Editing a nanobody against a Burkholderiales hydrolase

The starting design is a 118-residue nanobody (VHH) that sits across a patch of strands and loops on its target, a gamma-glutamyl-gamma-aminobutyrate hydrolase family protein from Burkholderiales. The structures and binding effects described here all come from computer prediction, not from experiments at the bench.

Target sequence: DGLVLHGGADVWPGSYGEDPLEERWSGDRVRDEYDKALVASFEKAGKPVFGICRGLQLLNVAFGGTLYQDIATQVPESFVHRDAVVYDQNFHSVEIVQGTQLSRLYPGVERARVNSIHHQGIKDLSPEFVAEAFSVPDGMVEAIRRKDPAKSYIAALQWHPEFHQPGSDTIDDAAVLEDFLCAVRDAKNHAPVG

Starting nanobody: EVQLQASGGGLVQPGGSLRLSCAASGIIIRYYKMSWYRQAPGKQREVVATIDHTGRTDYQDSVEGRFTISRDMAKNTVYLQMNSLKPEDTAVYFCNAESLTEPDGDYWGQGTQVTVSS

The predicted pose of the binder on its target:
């Protein structure tokens, strides 16, 4: 009764009205079209959706946003968000925007450390979402949430909660994951929107 | 209270330059997509330049190469440097802030008049 969109290949630039800047950044059109249809189906059914890494990017595009096809190329002087040498040990700080739902899950926490394993990122945020966290070094959007919760529950993170080790100095992902699971439970209990 | 105070307009000869400023209070411009719009008499308001949260800029074709949008985070201020001004640039220029984090956060300044005339 909930959908989790995981990481994966690049999102096809045609999904947001662009031609690939390079052949290697062309993505997978068939998968993107399938995933967008799946997201639309879950949203229409009022079922929660949660995106991780590529999932955040796909959700942004599905609702009318765009992406940087490659952050390093299109935003010179940005942080290196993917470093193949260190892979899942590439980290940076995020600023959690106070007043957002995400900030309420982490009371008193203004900055947290997260992994970074992505070369694409949000360029134009969909008008259907708000940003809840930003990369401190360069301002990349790192968390989004559906603007109108009465329409549906959608939340997404640009980092990988699954790669954070317990007891480490990274963000404690339990709170955001529990937030999603609560939404799934509420949807299963036949609660009309309301 | 959110205020966007636009200033720097005036009368200038063709080929001249002006710098517009938009000082923001009540918001932190880092979380906003900041734009300059303009509206000439009898025409619709149109976007001239935009600078987003990452510093990426976009320009209307007719001003690209002549206008530069920038921001100063310490002063919480957005600028529009206008060079090589032409009579068709004559308009009231408005500063706009569109929130990335607030559902209804879309704010406008009062505008400043730019007149390019011999």
């Amino acid at each position: 009764d909930g959908l989790v969109l995981h990481g994966g290949a690049d999102v096809w630039p045609g999904s947001y009205g662009e031609d690939p800047l390079e052949e290697r950044w062309s993505g997978d059109r068939v998968r993107d079209e399938y995933d967008k249809a799946l997201v639309a189906s879950f949203e229409k059914a009022g079922k929660p959706v949660f995106g991780i890494c590529r999932g955040l990017q796909l959700l942004n595009v599905a609702f009318g946003g765009t992406l940087y096809q490659d952050i390093a190329t299109q935003v010179p002087e940005s942080f290196v968000h993917r470093d193949a040498v260190v892979y899942d040990q590439n980290f940076h700080s995020v600023e959690i925007v106070q007043g957002t739902q995400l900030s309420r899950l982490y009371p008193g926490v203004e900055r947290a450390r997260v992994n970074s394993i992505h070369h694409q990122g949000i360029k134009d945020l969909s008008p259907e979402f708000v940003a809840e966290a930003f990369s401190v070094p360069d301002g990349m959007v790192e968390a989004i949430r559906r603007k109108d919760p009465a329409k549906s529950y959608i939340a997404a993170l640009q980092w990988h909660p699954e790669f954070h080790q317990p007891g480490s100095d990274t963000i404690d992902d339990a709170a955001v994951l529990e937030d999603f699971l609560c939404a799934v439970r509420d949807a299963k209990n036949h609660a009309p929107v309301g | 209270e959110v205020q966007l105070q636009a200033s720097g307009g005036g009368l200038v000869q063709p080929g001249g330059s002006l710098r517009l400023s938009c000082a923001a209070s009540g918001i932190i411009i880092r979380y906003y997509k900041m734009s300059w719009y303009r509206q000439a008499p009898g025409k619709q308001r149109e976007v001239v330049a935009t600078i987003d949260h990452t510093g990426r800029t976009d320009y209307q074709d007719s001003v690209e190469g002549r206008f530069t949008i920038s921001r100063d985070m310490a002063k919480n201020t957005v600028y529009l440097q206008m060079n090589s001004l032409k009579p068709e640039d004559t308009a009231v220029y408005f500063c706009n802030a569109e929130s990335l984090t607030e559902p209804d956060g879309d704010y406008w300044g009062q505008g400043t008049q730019v007149t390019v005339s011999s």

Residues are numbered sequentially along each chain, not by an antibody scheme. In the binder's CDR1, R30 forms a salt bridge with target E95 and a hydrogen bond to the backbone of target S135. Its neighbour Y31 hydrogen-bonds to target E95 and rests against V97 and F134.

In CDR2, H53 lies against target F134 and V141 and hydrogen-bonds to the G139 backbone. Binder T54 hydrogen-bonds to target Y68 and touches M140, while binder R56 leans on target Y68 and K123 and pairs with D124. In CDR3, L100, T101 and P103 together cover target V97, L125, V130, A131, F134 and K147. Each new design is made from the best design so far and compared with it. All edits are to the binder.

1. Tighter or looser binding after T101Q? Prediction: much looser. In CDR3, T101 fits against target V97, A131 and F134, a nonpolar group of residues that suits its short side chain and methyl group. With glutamine, the nanobody can no longer be placed on the target with confidence, so there are no new contacts to read. A longer, more polar side chain plausibly fits this spot poorly. The starting design stays.

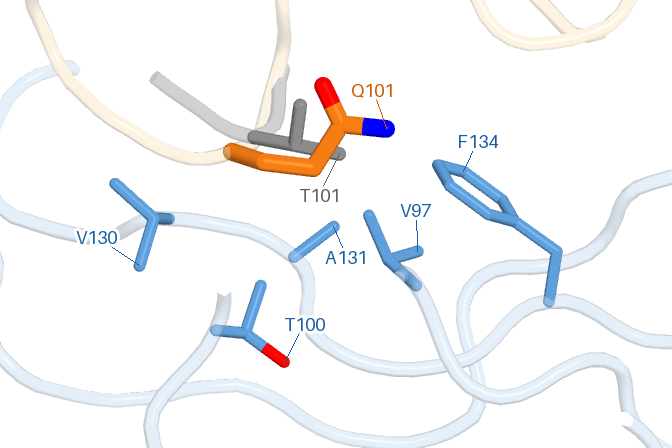
The T101Q edit beside target V97, A131 and F134, with the old side chain in gray, the new one in orange and target residues in blue. Only one of the repeated predictions is pictured each time, with dashes for its possible hydrogen bonds; the text goes by what most predictions agree on, which may be fewer bonds.

2. Might the variant with H53G and T101I be expected to bind the target more poorly? Prediction: yes, far more poorly. Glycine removes the CDR2 ring that lies against target F134 and V141, and it makes the loop more flexible. Isoleucine keeps threonine's branched shape but trades its hydroxyl for extra hydrocarbon. No reliable pose emerges, and either edit could be responsible. Both are dropped.

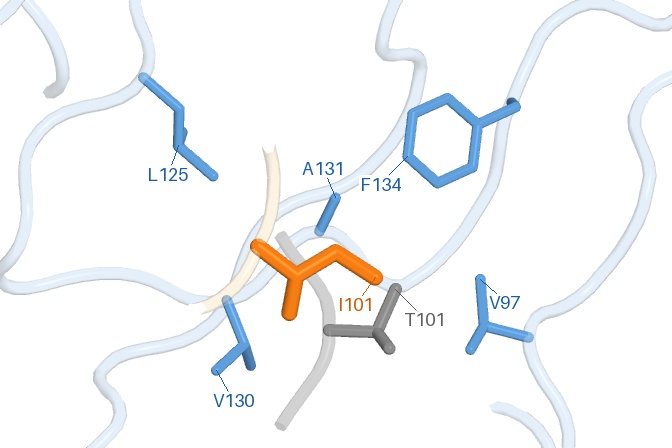
The T101I edit among target V97, L125, V130, A131 and F134.

3. Is the E102N variant going to bind the target worse? Prediction: yes, much worse. E102, in CDR3, only grazes target V130, yet the shorter, neutral asparagine leaves the binding pose uncertain. The contacts don't explain a loss this large, though the glutamate may help shape the loop. E102 stays.

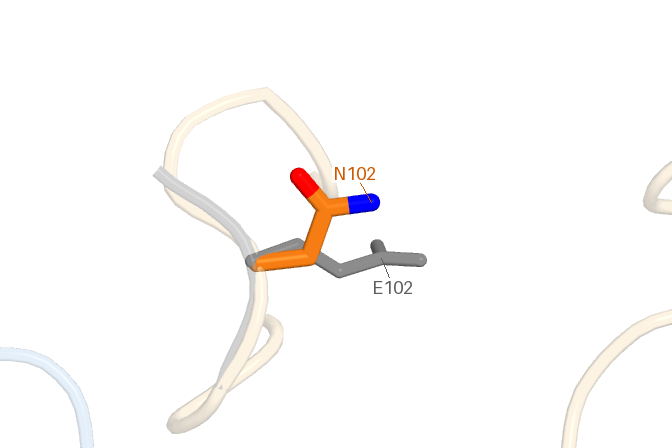
The E102N edit, with no target residue near enough to be drawn.

4. If the binder carried Y31H, would its binding to the target get stronger? Prediction: yes, it would get stronger. Tyrosine at this CDR1 position hydrogen-bonds to target E95 and presses against E95, V97 and F134. Histidine keeps the hydrogen bond and the contacts with V97 and F134, while packing less against E95. A smaller ring that can still donate a hydrogen bond may sit more comfortably where an acidic residue borders a nonpolar surface. This becomes the best design so far, and H31 is carried forward.

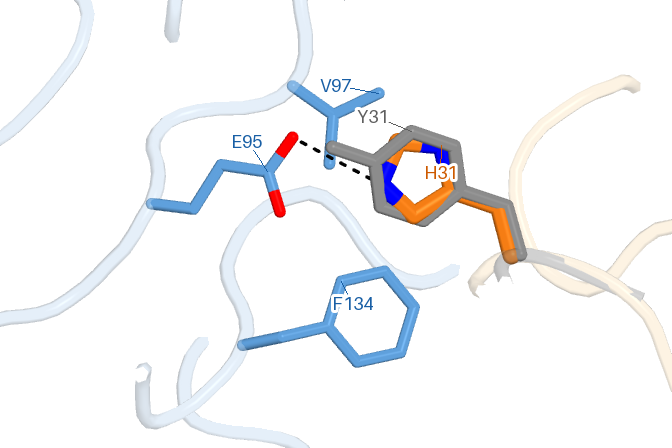
The Y31H edit next to target E95, V97 and F134.

5. Tighter or looser binding after H31N and T101F? Prediction: looser by a wide margin. Asparagine can donate a hydrogen bond, but it lacks the ring that H31 sets against target V97 and F134. Phenylalanine puts a large ring where the small T101 meets those same residues. The complex has no dependable pose, so lost packing and crowding are both only possibilities. Neither edit is kept.

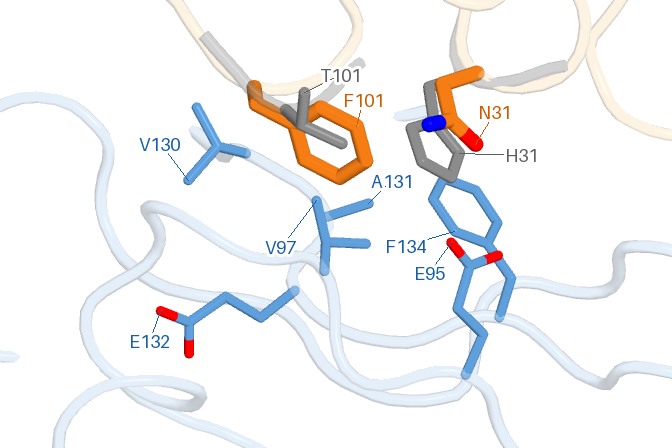
The T101F and H31N edits, laid onto the earlier design's pose, near target E95, V97, A131 and F134.

6. Might the L100D variant be expected to bind the target more poorly? Prediction: yes, much poorer binding is expected. L100 in CDR3 nestles against target L125 and F134, and its backbone hydrogen-bonds to that of target A131. With aspartate, no convincing pose is found. The likely reason is that a charged group gives up favorable contact with water and gains little from these oily neighbours. Leucine stays.

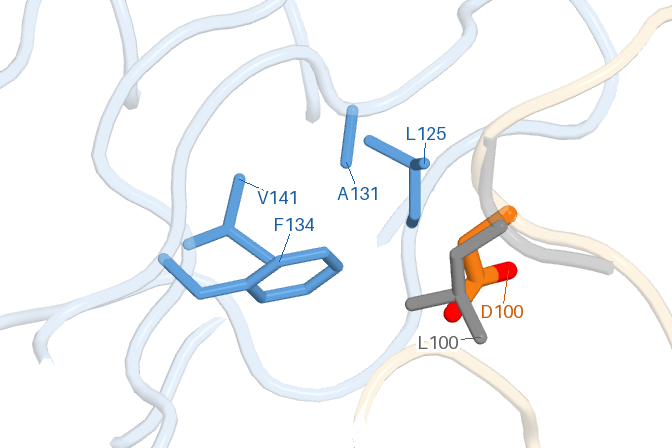
The L100D edit beside target L125, A131, F134 and V141.

7. Is the variant with H53P and D58K going to bind the target worse? Prediction: no, about equally. Both edits are in CDR2. Proline keeps histidine's contact with target F134 but gives up V141. D58 has no lasting contact with the target, whereas K58 forms a salt bridge with target D124. Meanwhile, a hydrogen bond from binder D52 to target Y68 disappears. The gains and losses may cancel, and the Y31H design remains the best so far.

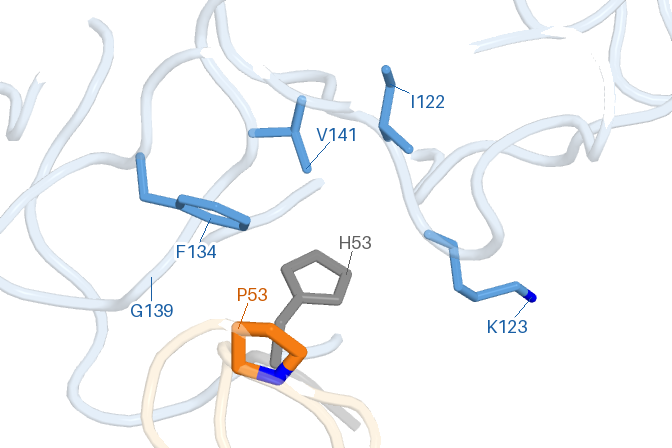
The H53P edit near target K123, F134, G139 and V141.

8. If the binder carried D58K alone, would its binding to the target get stronger? Prediction: no, binding would stay about the same. K58 again pairs with target D124, and binder D52 again loses its hydrogen bond to target Y68. In CDR1, R30 gains a hydrogen bond to the target V136 backbone and H31 packs against target E95. A new salt bridge is no guarantee of a gain, perhaps because exposed charges are already well served by water. The similar results with and without H53P suggest that proline is tolerated there. The edit is not kept.

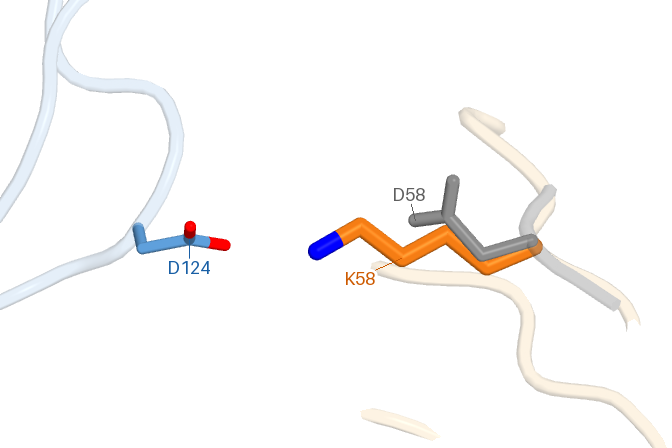
The D58K edit and target D124.

9. Tighter or looser binding after Y32N and H53P? Prediction: tighter. Position 32 in CDR1 makes no persistent target contact as either tyrosine or asparagine, and P53 again touches target F134 but not V141. The gains appear nearby: binder R30 packs against target V136 and hydrogen-bonds to its backbone, and binder H31 packs against target E95. The loops may settle differently, but similar shifts accompany D58K without any benefit, so they are not a full explanation. Credit belongs to the pair, and both edits join H31 in the best design so far.

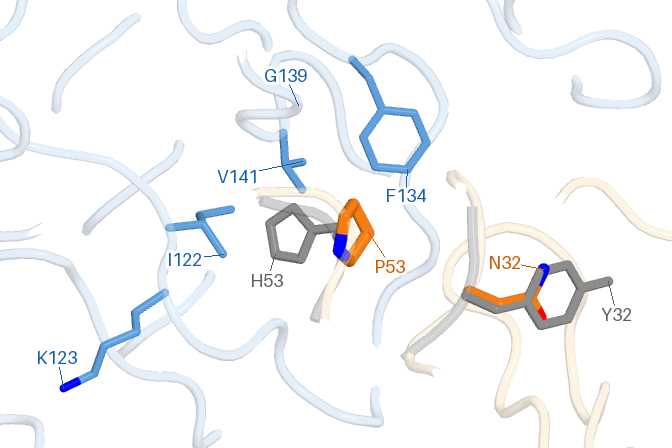
The H53P and Y32N edits, with target K123, F134, G139 and V141 nearby.

10. Might the variant with T54E and P103V be expected to bind the target more poorly? Prediction: yes, far more poorly. T54 in CDR2 hydrogen-bonds to target Y68 and touches M140, while P103 in CDR3 rests on target V130. Glutamate brings length and charge to a spot filled by a small neutral residue, and valine removes proline's restraint on the backbone. Either could explain why the variant has no trustworthy pose. Both are discarded.

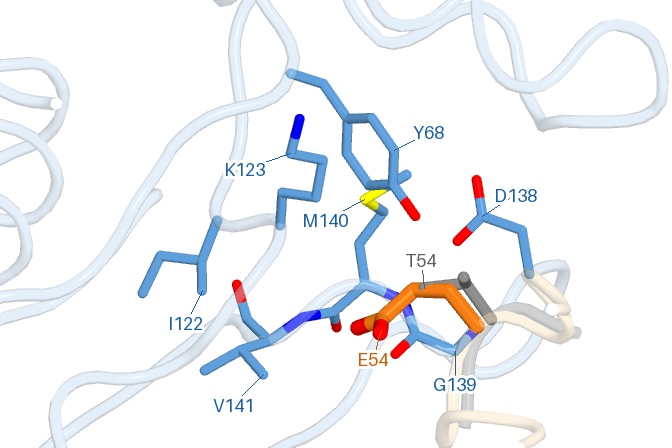
The T54E edit, laid onto the earlier design's pose, near target Y68, K123, D138 and M140.

11. Is the variant with R30P and L100K going to bind the target worse? Prediction: yes, much worse. At this stage, R30 in CDR1 hydrogen-bonds to the backbone of target S135 and V136, which proline has no donor to do. Lysine brings a charge to the nonpolar spot that L100 fills beside target L125 and F134. The pose becomes uncertain. That echoes L100D, but the two edits cannot be separated here, and neither is kept.

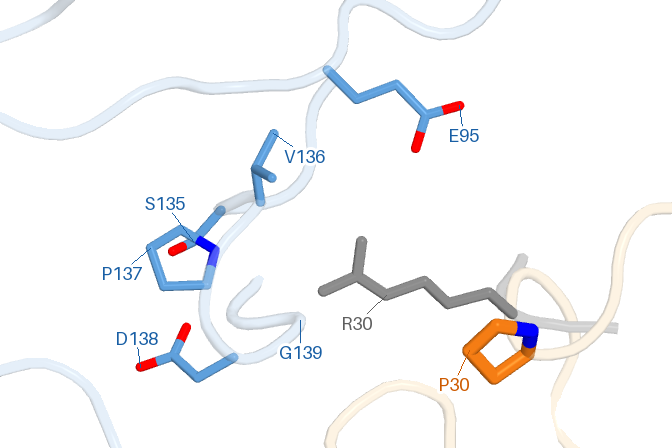
The R30P edit, laid onto the earlier design's pose, near target E95, S135 and V136.

12. If the binder carried P53L and D104N, would its binding to the target get stronger? Prediction: no, it would weaken sharply instead. Leucine still touches target F134, as proline does. In CDR3, D104 only brushes target K147, and asparagine loses both that contact and the negative charge. Binder R30 also lets go of target V136. A less rigid CDR2 or a lost attraction to K147 might contribute, though the contact changes look small for such a drop. P53 and D104 stay.

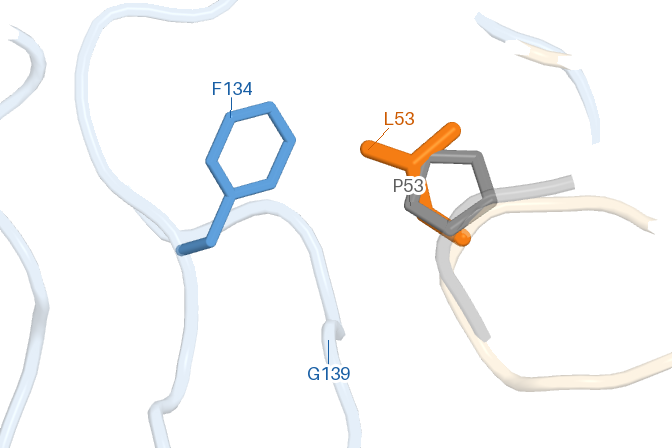
The P53L edit beside target F134 and G139.

13. Tighter or looser binding after L100I and T101L? Prediction: much looser. Both new CDR3 side chains are hydrophobic, like the surface they face around target V97, L125, A131 and F134, yet no clear pose survives. Isoleucine moves the branch at position 100 closer to the backbone, and leucine enlarges position 101. Shape probably matters here as much as oiliness, though which edit does the damage is unknown. Both are dropped.

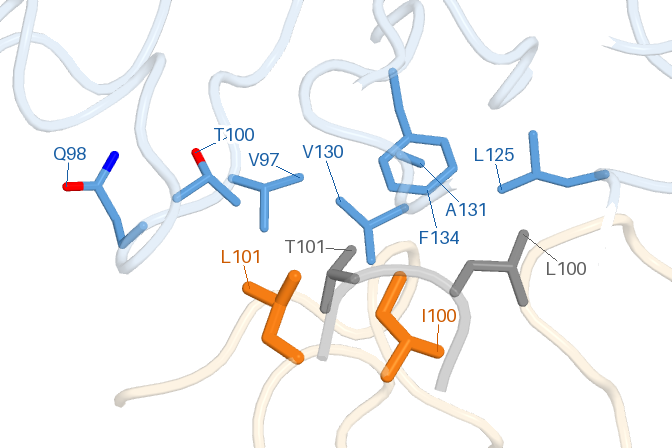
The T101L and L100I edits among target V97, L125, V130, A131 and F134.

14. Might the variant with I28L and D58K be expected to bind the target more poorly? Prediction: no; it should bind better. Neither position 28 in CDR1 nor position 58 in CDR2 holds a steady target contact before or after, so this time K58 makes no salt bridge. Binder R30 even loses its contacts with target S135 and V136. These contacts don't account for the gain. D58K makes little difference on an earlier background, but that is not enough to credit I28L alone. Both edits are carried forward in the new best design so far.

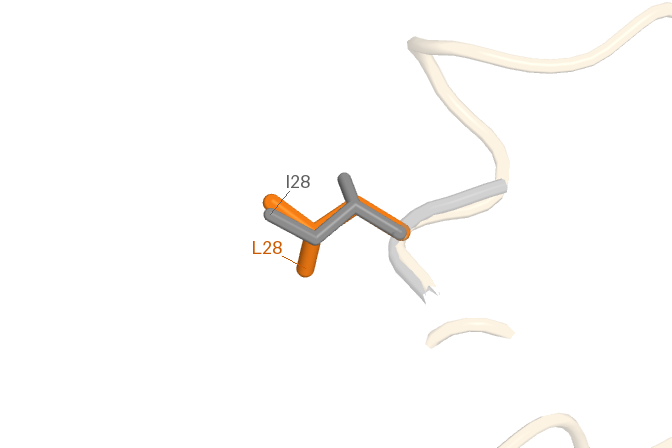
The I28L edit, with no target residue within drawing range.

15. Is the variant with R56K and L100Q going to bind the target worse? Prediction: yes, far worse. R56 in CDR2 lies against target Y68 and K123 and forms a salt bridge with D124, despite the nearby positive charge of K123. Lysine keeps only the Y68 contact, so matching the charge does not preserve the bridge. Q100 retains the backbone hydrogen bond to target A131 but loses leucine's packing against L125 and F134. Both losses plausibly matter, and neither edit is kept.

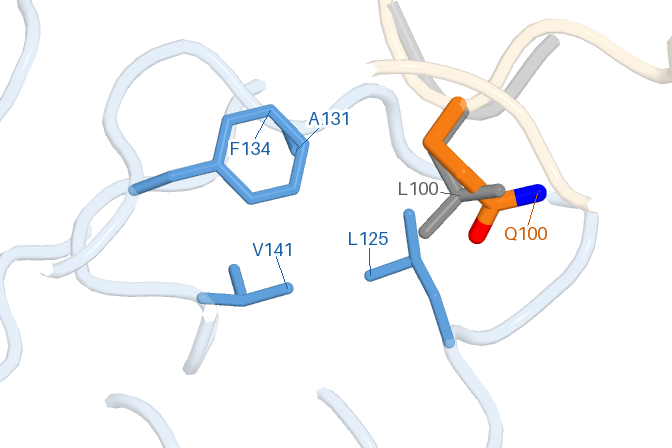
The L100Q edit near target L125, A131, F134 and V141.

The best design overall is design 14, which carries I28L, Y31H, Y32N, H53P and D58K. It is predicted to bind far better than the starting nanobody, with moderate confidence in the modelled interface.

Final nanobody: EVQLQASGGGLVQPGGSLRLSCAASGILIRHNKMSWYRQAPGKQREVVATIDPTGRTKYQDSVEGRFTISRDMAKNTVYLQMNSLKPEDTAVYFCNAESLTEPDGDYWGQGTQVTVSS

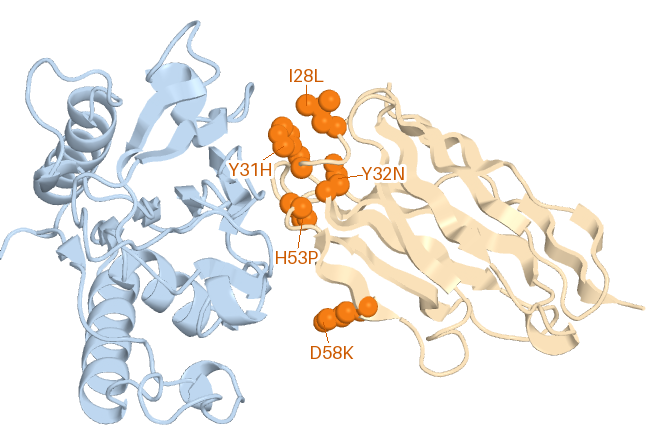
The whole final complex, with the target in pale blue, the binder in pale orange and the side chains that differ from the start as orange spheres.

What does this target want from a binder? The predictions favor compact, close-fitting side chains around target F134, which binder positions 31, 53, 100 and 101 all touch. At 31, they prefer histidine, a small ring that also hydrogen-bonds to target E95. Proline suits 53, at least alongside N32. In CDR3, they favor leucine at 100 against target L125, a small threonine at 101 against V97 and A131, and the original proline at 103 against V130 and K147.

Around that centre, the best model uses binder R30 and R56 for salt bridges with target E95 and D124, and the small hydroxyl side chain of T54 for a hydrogen bond to target Y68. The evidence for keeping these, and P103, comes only from paired edits. L28, N32 and K58 accompany predicted gains without steady target contacts of their own.

The predictions argue against charged or polar side chains at 100, larger ones at 101, and replacing E102 just because it hardly meets the target. Every design that alters positions 100 to 104 is predicted to bind far worse, often with a second edit in play, while every computed improvement comes from CDR1 and CDR2.